The target is a phosphopantetheine-binding protein from Actinomycetes.

Target sequence: MRDSSPADTRSHVRNEVAELLGIAAVEIDDDDDLLDHGLDSIRLMMLADRWRADGGPDAMALMADRRISAWADLLR

Starting minibinder sequence: SDLERERLRALREVARFAREGAPAPFREIQRAVDDPERGERLVAEKRELIAGLDPGDPEERIAIEILRDYIAEYRRRAREREEAQ

The predicted pose of the binder on its target:
């Protein structure tokens, strides 16, 4: 019933996070705390900047819940 | 109050970086790496902003983390420049 594809959004978020961290996408679970993978606030701001053109959330919203699943929800 | 004013100043600074995106903080950090006097001011300013925030408040704890990571990124890049010379 939803127009957006949650799987497509999660896949895009996962791939961008993995690329930024220099690790394989399969190493990250959707509910992992991304700080445990080294995604500090500076790297997080890089992602927020990339997503700004598409109306993405600001860095404070991303900082509130650092999980791929949470970020995919914000981006839909 | 004076304490509330200092807290709001710190939160506005962090919100500015979040709103302006990655180029703004990276540019400020790089200028600080290129000029040691500016680097000393950057560290001192961010530390003072941190001191005005309450780590018991969830939003202010996020702001503290951003400011601490800002200082850490500056120091990392300053070490890299020194080692490259």
């Amino acid at each position: 019933m939803r127009d957006s594809s949650p799987a497509d959004t999660r896949s895009h978020v996962r791939n961008e996070v993995a690329e930024l961290l220099g690790i394989a996408a399969v190493e990250i679970d959707d509910d992992d705390d991304l700080l445990d993978h080294g995604l500090d606030s500076i790297r997080l701001m890089m992602l927020a900047d990339r997503w700004r053109a598409d109306g993405g959330p600001d860095a404070m919203a991303l900082m509130a819940d650092r999980r791929i699943s949470a970020w995919a929800d914000l981006l839909r | 109050s004076d304490l509330e004013r200092e807290r709001l100043r710190a939160l506005r600074e962090v919100a500015r970086f979040a709103r302006e995106g990655a180029p703004a903080p990276f540019r400020e950090i790089q200028r600080a790496v290129d000029d040691p006097e500016r680097g000393e001011r950057l560290v001192a300013e961010k530390r003072e902003l941190i001191a005005g925030l309450d780590p018991g408040d969830p939003e202010e704890r996020i702001a503290i983390e951003i400011l601490r990571d800002y200082i850490a990124e500056y120091r990392r890049r300053a070490r890299e420049r020194e080692e490259a010379q």

Every structure and outcome here is a model's prediction, plausible but untested by experiment.

## Design 1: Gly21

The first substitution is glycine 21 to lysine, in a binder loop that grazes the target's Asp49 and Arg52. This variant is predicted to bind less tightly than the starting design, which remains the baseline. Lys21 only brushes Asp49, and the binder's Ile66 gains packing on the target's Met45. The loop may need glycine's backbone freedom.

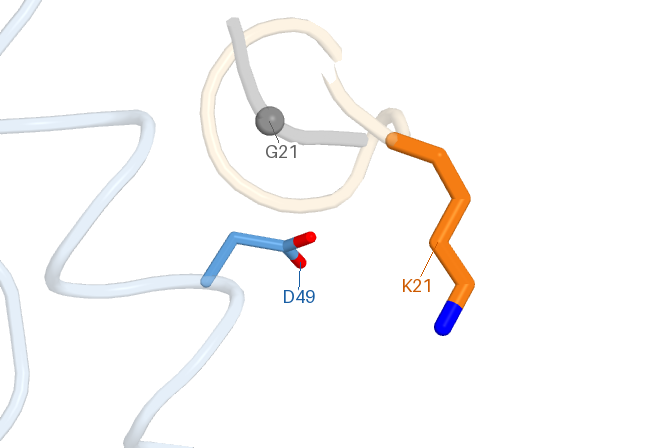
Glycine 21 to lysine near Asp49, with the old binder overlaid on the new pose: old side chain gray, new one orange, target residues blue. Only one of the repeated predictions is pictured each time, with dashes for its possible hydrogen bonds; a bond that most other predictions lack is treated as absent in the text.

## Design 2: Ala18 and Ile66

Alanine 18 goes to leucine and isoleucine 66 to valine. Ala18 makes a backbone hydrogen bond to the target's Arg52, while Ile66 lightly touches its Ser41, Met45, Met60 and Met63.

With both applied, binding should strengthen, and this becomes the baseline. Leu18 trades the hydrogen bond for packing on the target's Met45, Ala59 and Met60. Val66 grazes Ser41 and Met63, and the binder's Ile62 and Glu65 lose their methionine packing. Covering a greasy patch with leucine is a plausible gain, though either substitution could be responsible.

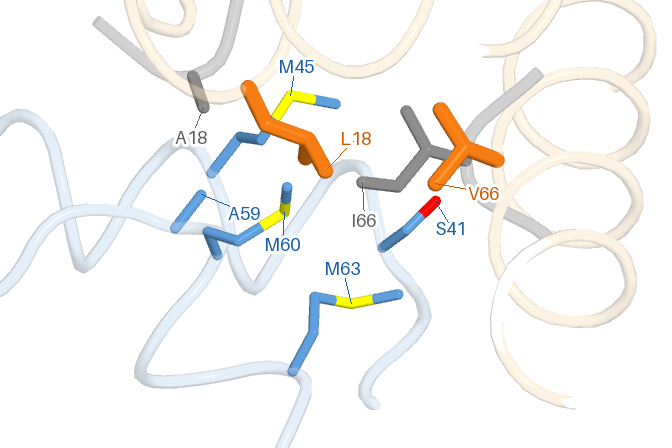
Alanine 18 to leucine and isoleucine 66 to valine, with the target's Ser41, Met45, Ala59, Met60 and Met63.

## Design 3: Glu65

Glutamate 65, which forms a salt bridge with the target's Arg66, changes to isoleucine. Recognition of the target is expected to deteriorate, so the baseline stays. Ile65 and the binder's Ile62 both pack on the target's Met63, but here that apparently fails to repay the lost charge pair.

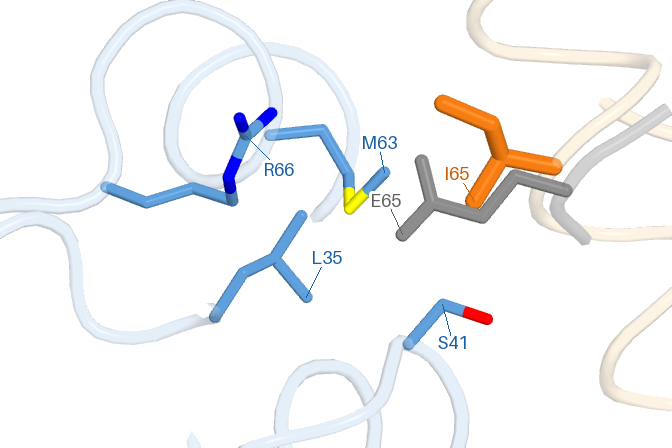
Glutamate 65 to isoleucine, near the target's Met63 and Arg66.

## Design 4: Arg19 and Phe26

This design changes arginine 19 to glutamate and phenylalanine 26 to tyrosine. Arg19 skims the target's Arg52 and Asp58, and Phe26 rests on its Ile42 and Met46.

The modelled binder now binds less readily, and both are dropped. Glu19 makes a backbone hydrogen bond to Arg52 and Tyr26 keeps both partners, but the binder's Ala22 comes off the target's Met45. That loss may matter, though it cannot be pinned on either substitution.

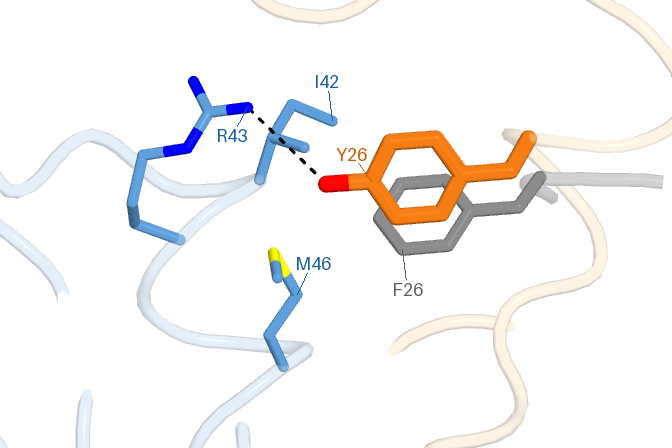
Phenylalanine 26 to tyrosine, with the target's Ile42, Arg43 and Met46.

## Design 5: Asp69

Aspartate 69 becomes valine. The aspartate lies against the target's Asp40, a like charge, and hydrogen bonds to both the backbone and side chain of its Ser41.

This variant is predicted to bind far less tightly and is discarded. The model finds no reliable bound arrangement. Valine removes the like charge, but its side chain cannot hydrogen bond, suggesting that the bonds to Ser41 outweigh any repulsion.

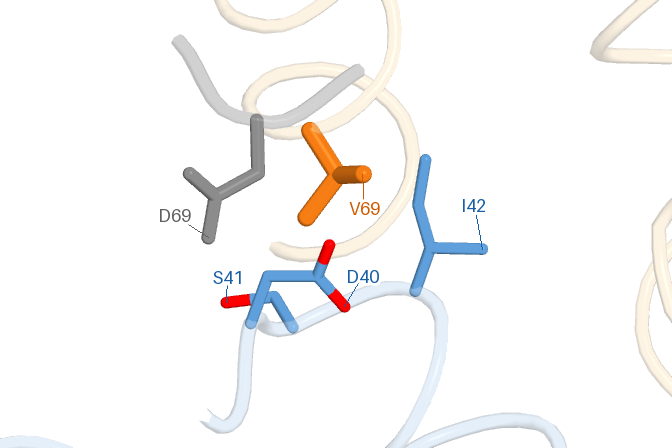
Aspartate 69 to valine, with the target's Asp40, Ser41 and Ile42.

## Design 6: Asp69 and Tyr70

Next come aspartate 69 to glutamate, at the contact with the target's Ser41, and tyrosine 70 to aspartate, where the ring brushes its Ile42. Binding should weaken sharply, so neither is kept. No dependable pose emerges. Glutamate may be too long for the hydrogen bonds, or Asp70 may put unwelcome charge beside a hydrophobic residue.

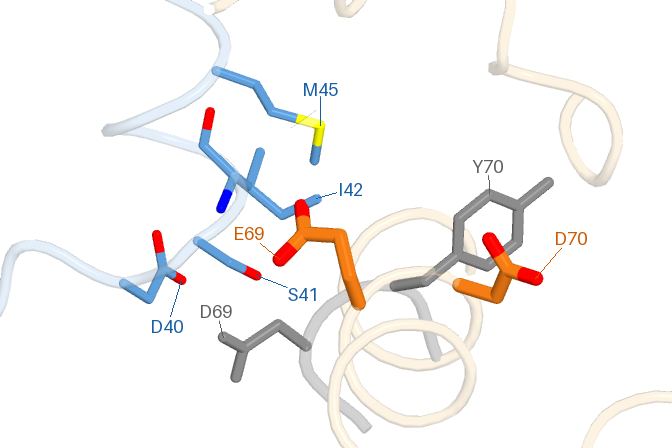
Aspartate 69 to glutamate and tyrosine 70 to aspartate, overlaid on the baseline pose near the target's Asp40, Ser41 and Ile42.

## Design 7: Phe26 and Val66

Phenylalanine 26 goes to tyrosine and valine 66 to leucine. Phe26 sits on the target's Ile42 and Met46, and Val66 grazes its Ser41 and Met63.

Predicted recognition deteriorates greatly, and the baseline holds. Tyr26 keeps only Met46, while Leu66 makes the same light contacts as valine. The binder's Ile62 regains the target's Met60 and Met63, but Asp69 leaves the target's Asp40. The added bulk may shift how the binder sits.

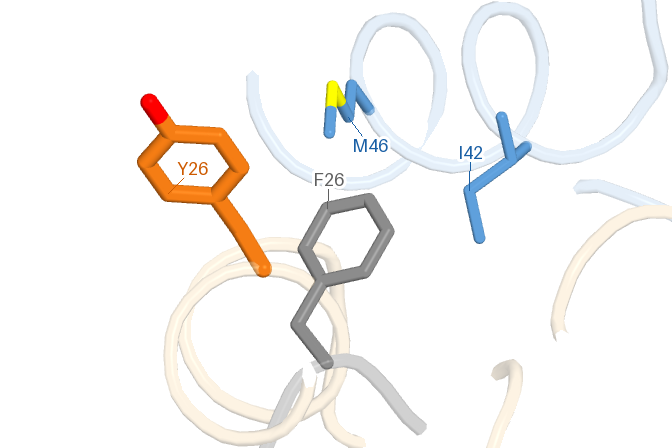
Phenylalanine 26 to tyrosine, with the target's Ile42 and Met46.

## Design 8: Gly21

Glycine 21, just touching the target's Asp49 and Arg52, becomes asparagine. The binder is expected to bind much less readily, and the substitution is dropped. The model cannot place it with confidence. Together with lysine, this suggests that the loop needs flexibility or has little room for a side chain.

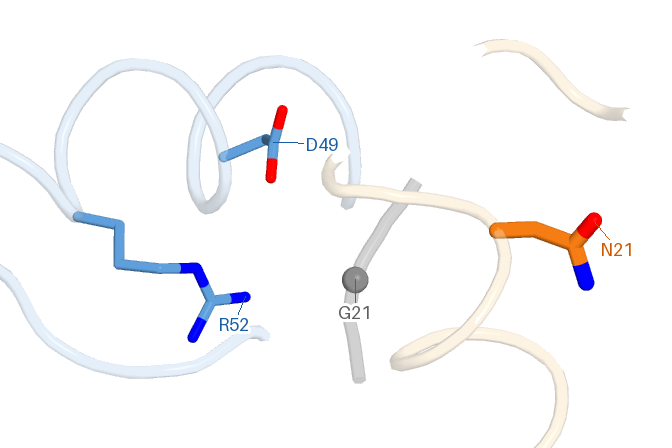
Glycine 21 to asparagine, overlaid on the baseline pose near the target's Asp49 and Arg52.

## Design 9: Glu20 and Glu73

The substitutions are glutamate 20 to serine and glutamate 73 to glutamine. Glu20 skims the target's Arg52, while Glu73 lies on its Ile42 and forms a salt bridge with its Arg43.

This variant is predicted to bind far less tightly and is set aside. It has no convincing pose. Removing two negative charges near target arginines is a likely cause, though their shares are unknown.

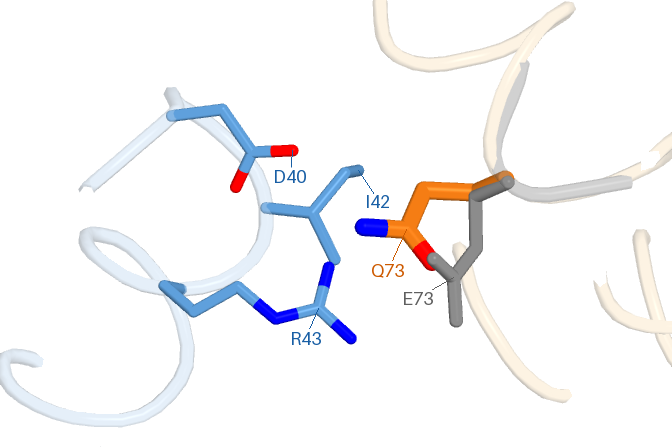
Glutamate 73 to glutamine, overlaid on the baseline pose near the target's Asp40, Ile42 and Arg43.

## Design 10: Ala22

Alanine 22, nestled against the target's Met45 and Met46, changes to isoleucine. Binding should persist about unchanged, and the baseline keeps alanine. Ile22 holds both methionines and also reaches the target's Asp49. There seems to be room, but a hydrocarbon offers a charged group little.

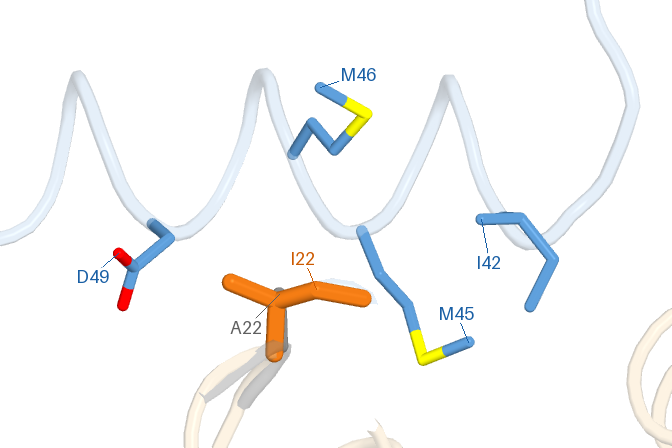
Alanine 22 to isoleucine, with the target's Met45, Met46 and Asp49.

## Design 11: Pro25 and Glu60

Proline 25 becomes valine and glutamate 60 becomes aspartate. Neither original residue touches the target consistently.

Recognition is expected to improve, making this the baseline. Val25 lightly meets the target's Ile42 and Met45, Asp60 stays out of contact, and the binder's Ala22 gains a backbone hydrogen bond to the target's Asp49. Replacing proline may let the second helix settle closer, although a contribution from Asp60 cannot be excluded.

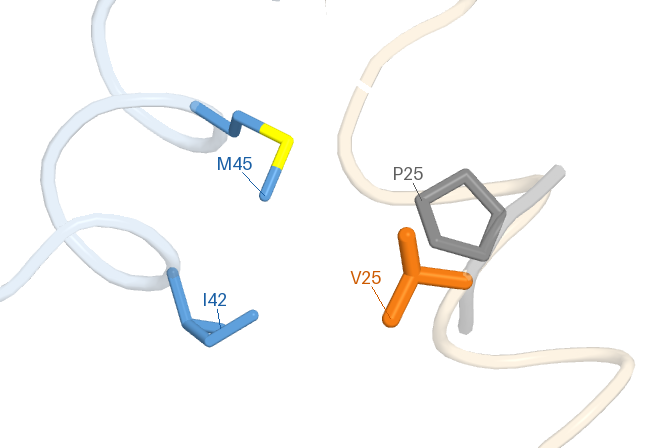
Proline 25 to valine, with the target's Ile42 and Met45.

## Design 12: Val66 and Asp69

Valine 66 goes to serine and aspartate 69 to tyrosine. Val66 brushes the target's Ser41 and Met63, and Asp69 hydrogen bonds to that serine. The modelled binder binds far less readily, so both are discarded. No trustworthy pose is found. A bulky ring probably cannot reproduce aspartate's bonds, and Ser66 may add to the cost.

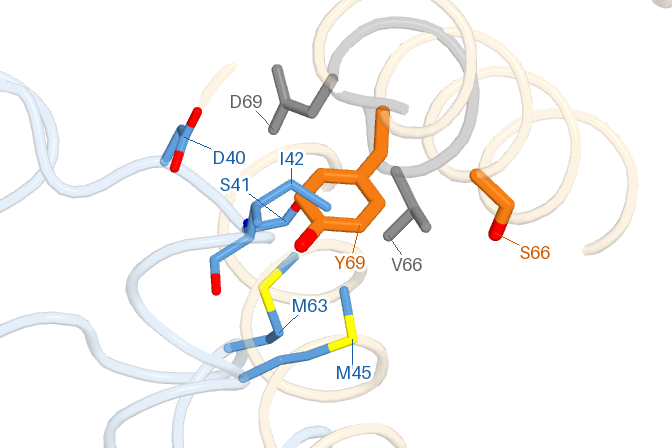
Valine 66 to serine and aspartate 69 to tyrosine, overlaid on the baseline pose near the target's Asp40, Ser41 and Met63.

## Design 13: Val66

Valine 66, in light contact with the target's Ser41 and Met63, becomes histidine. This variant is predicted to bind less tightly and is not kept. His66 hydrogen bonds to Ser41 and packs against it and Met45. The binder's Glu65 and Asp69 gain packing too, but its Glu73 approaches the target's like-charged Asp40. Despite the added contacts, a polar ring may suit this methionine-lined spot poorly.

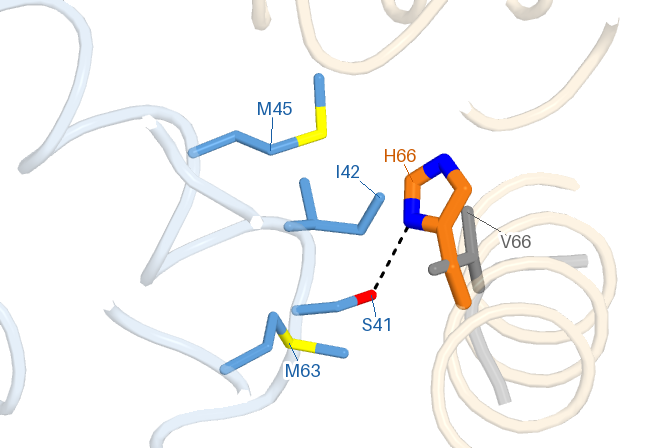
Valine 66 to histidine, with the target's Ser41, Met45 and Met63.

## Design 14: Phe26

Phenylalanine 26, lying on the target's Ile42 and Met46, changes to valine. Binding should stay about the same, and the baseline retains phenylalanine. Val26 only grazes those partners, and the binder's Glu73 nears the target's Asp40. The ring's packing seems less important than it looks.

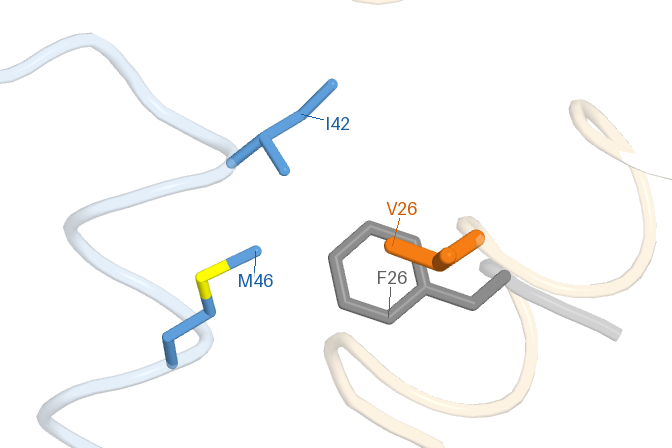
Phenylalanine 26 to valine, with the target's Ile42 and Met46.

## Design 15: Phe17

Phenylalanine 17, in faint contact with the target's Met45, becomes leucine. Predicted recognition improves, and this becomes the baseline. Leu17 touches Met45 just as faintly, so the contacts do not explain the gain.

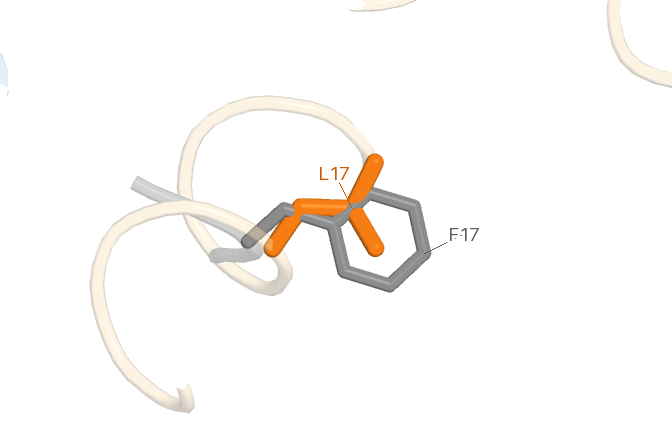
Phenylalanine 17 to leucine, with no target residue near enough to draw.

## Design 16: Arg5 and Phe26

Arginine 5 goes to glutamate and phenylalanine 26 to leucine. Arg5 has no lasting target contact, while Phe26 covers the target's Ile42 and Met46.

The binder is expected to bind less readily, and neither is kept. Glu5 makes no steady contact, and Leu26 retains only Ile42. Since valine is tolerated at 26, reduced packing is an incomplete explanation; leucine's shape or the charge reversal may matter.

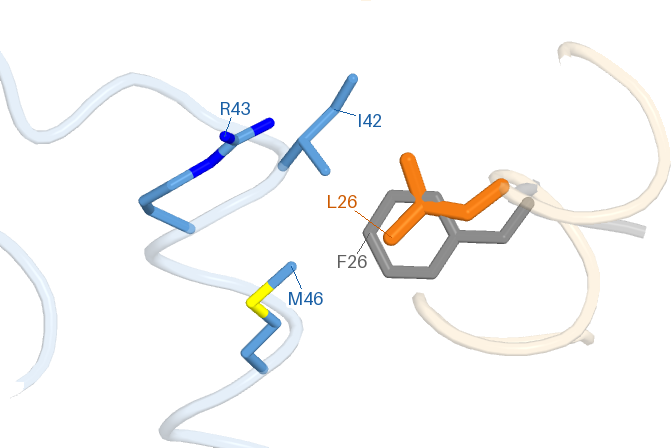
Phenylalanine 26 to leucine, with the target's Ile42, Arg43 and Met46.

## Design 17: Glu65 and Arg81

Glutamate 65 changes to isoleucine and arginine 81 to alanine. Glu65 pairs with the target's Arg66, and Arg81 has no steady partner on the target.

This variant is predicted to bind about as tightly as the baseline, which stays. Ile65 again packs on the target's Met63, while the binder's Ile62 and Asp69 lose the target's Met60 and Ile42, respectively. Unlike in design 3, the salt bridge seems dispensable, perhaps because of Ala81 or the substitutions adopted since.

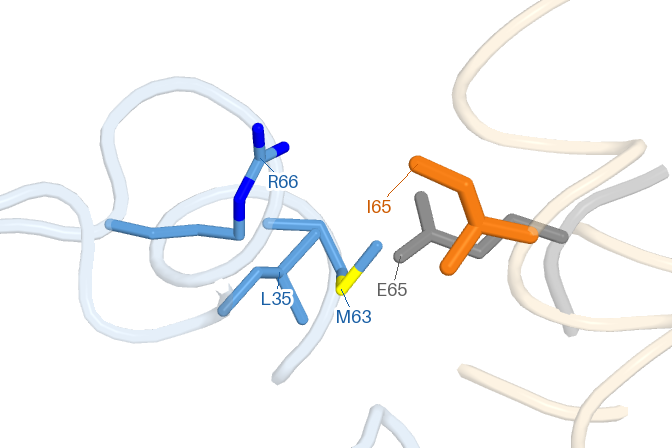
Glutamate 65 to isoleucine, with the target's Leu35, Met63 and Arg66.

## Design 18: Val66

Valine 66, which now skims the target's Ser41, Met45 and Met63, becomes aspartate. Binding should weaken greatly, so valine stays. Asp66 hydrogen bonds to Ser41, and the binder's Asp69 loses its packing on the target's Ile42. One hydrogen bond probably cannot pay for placing a charge among methionines and close to Asp69.

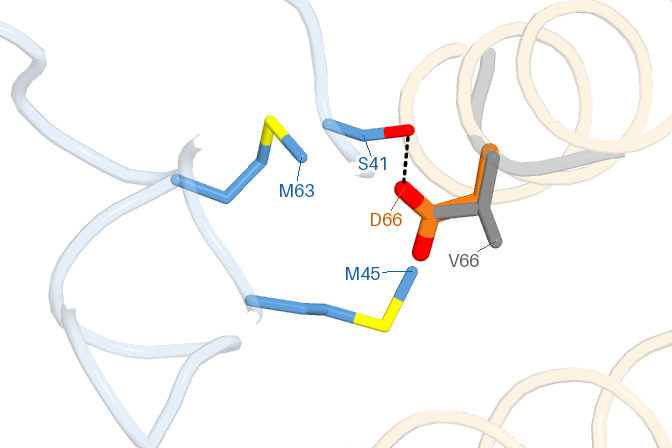
Valine 66 to aspartate, with the target's Ser41, Met45 and Met63.

## Design 19: Asp69

Aspartate 69 goes to lysine. The aspartate rests against the target's Asp40 and Ile42 and hydrogen bonds to its Ser41. Recognition is predicted to deteriorate severely, and the baseline stands. No credible pose remains. Lysine could in principle pair with Asp40, but its side chain cannot accept hydrogen bonds, which is probably what Ser41 requires.

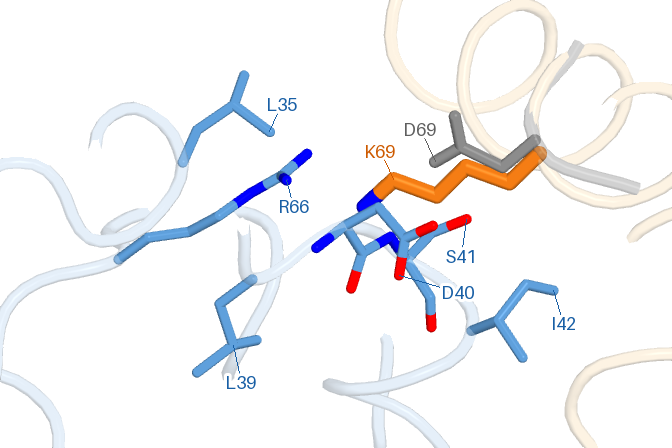
Aspartate 69 to lysine, overlaid on the baseline pose near the target's Asp40, Ser41 and Ile42.

## What the target wants

The best binder is design 15, predicted to bind far better than the start, with a confidently modelled interface. It carries Leu17, Leu18, Val25, Asp60 and Val66.

Final sequence: SDLERERLRALREVARLLREGAPAVFREIQRAVDDPERGERLVAEKRELIAGLDPGDPEDRIAIEVLRDYIAEYRRRAREREEAQ

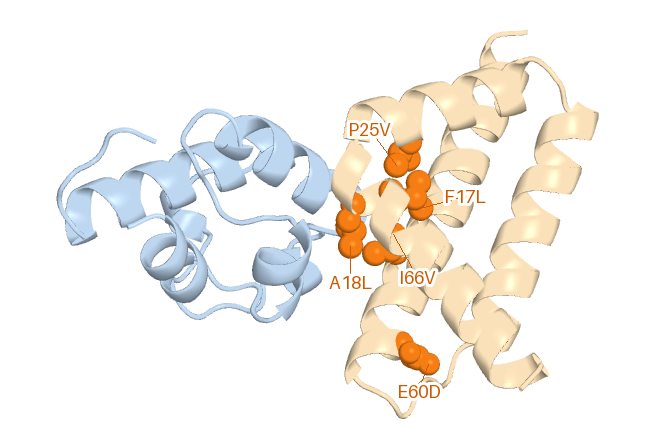
The final complex, with the target pale blue, the binder pale orange and side chains that differ from the start as orange spheres.

Above all, the predictions favor aspartate at binder position 69, hydrogen bonded to the target's Ser41 despite the neighboring Asp40. Every design that replaces it loses a reliable pose. They also favor keeping Glu73 opposite the target's Arg43 and, less firmly, Glu65 opposite its Arg66.

The rest of the favored interface is largely hydrophobic. The binder's Leu18, Ala22, Val25 and Phe26 cover the target's Ile42, Met45, Met46 and Ala59, while its Ile62 meets the target's Met60 and Met63. Position 22 tolerates isoleucine and 26 tolerates valine. Leucine is preferred to phenylalanine at 17, for reasons the contacts leave open.

Finally, the predictions favor glycine at 21 and a small nonpolar residue at 66. They argue against polar or charged side chains at 66, even ones that add a hydrogen bond, and more tentatively against tyrosine at 26, which is only tested alongside other substitutions.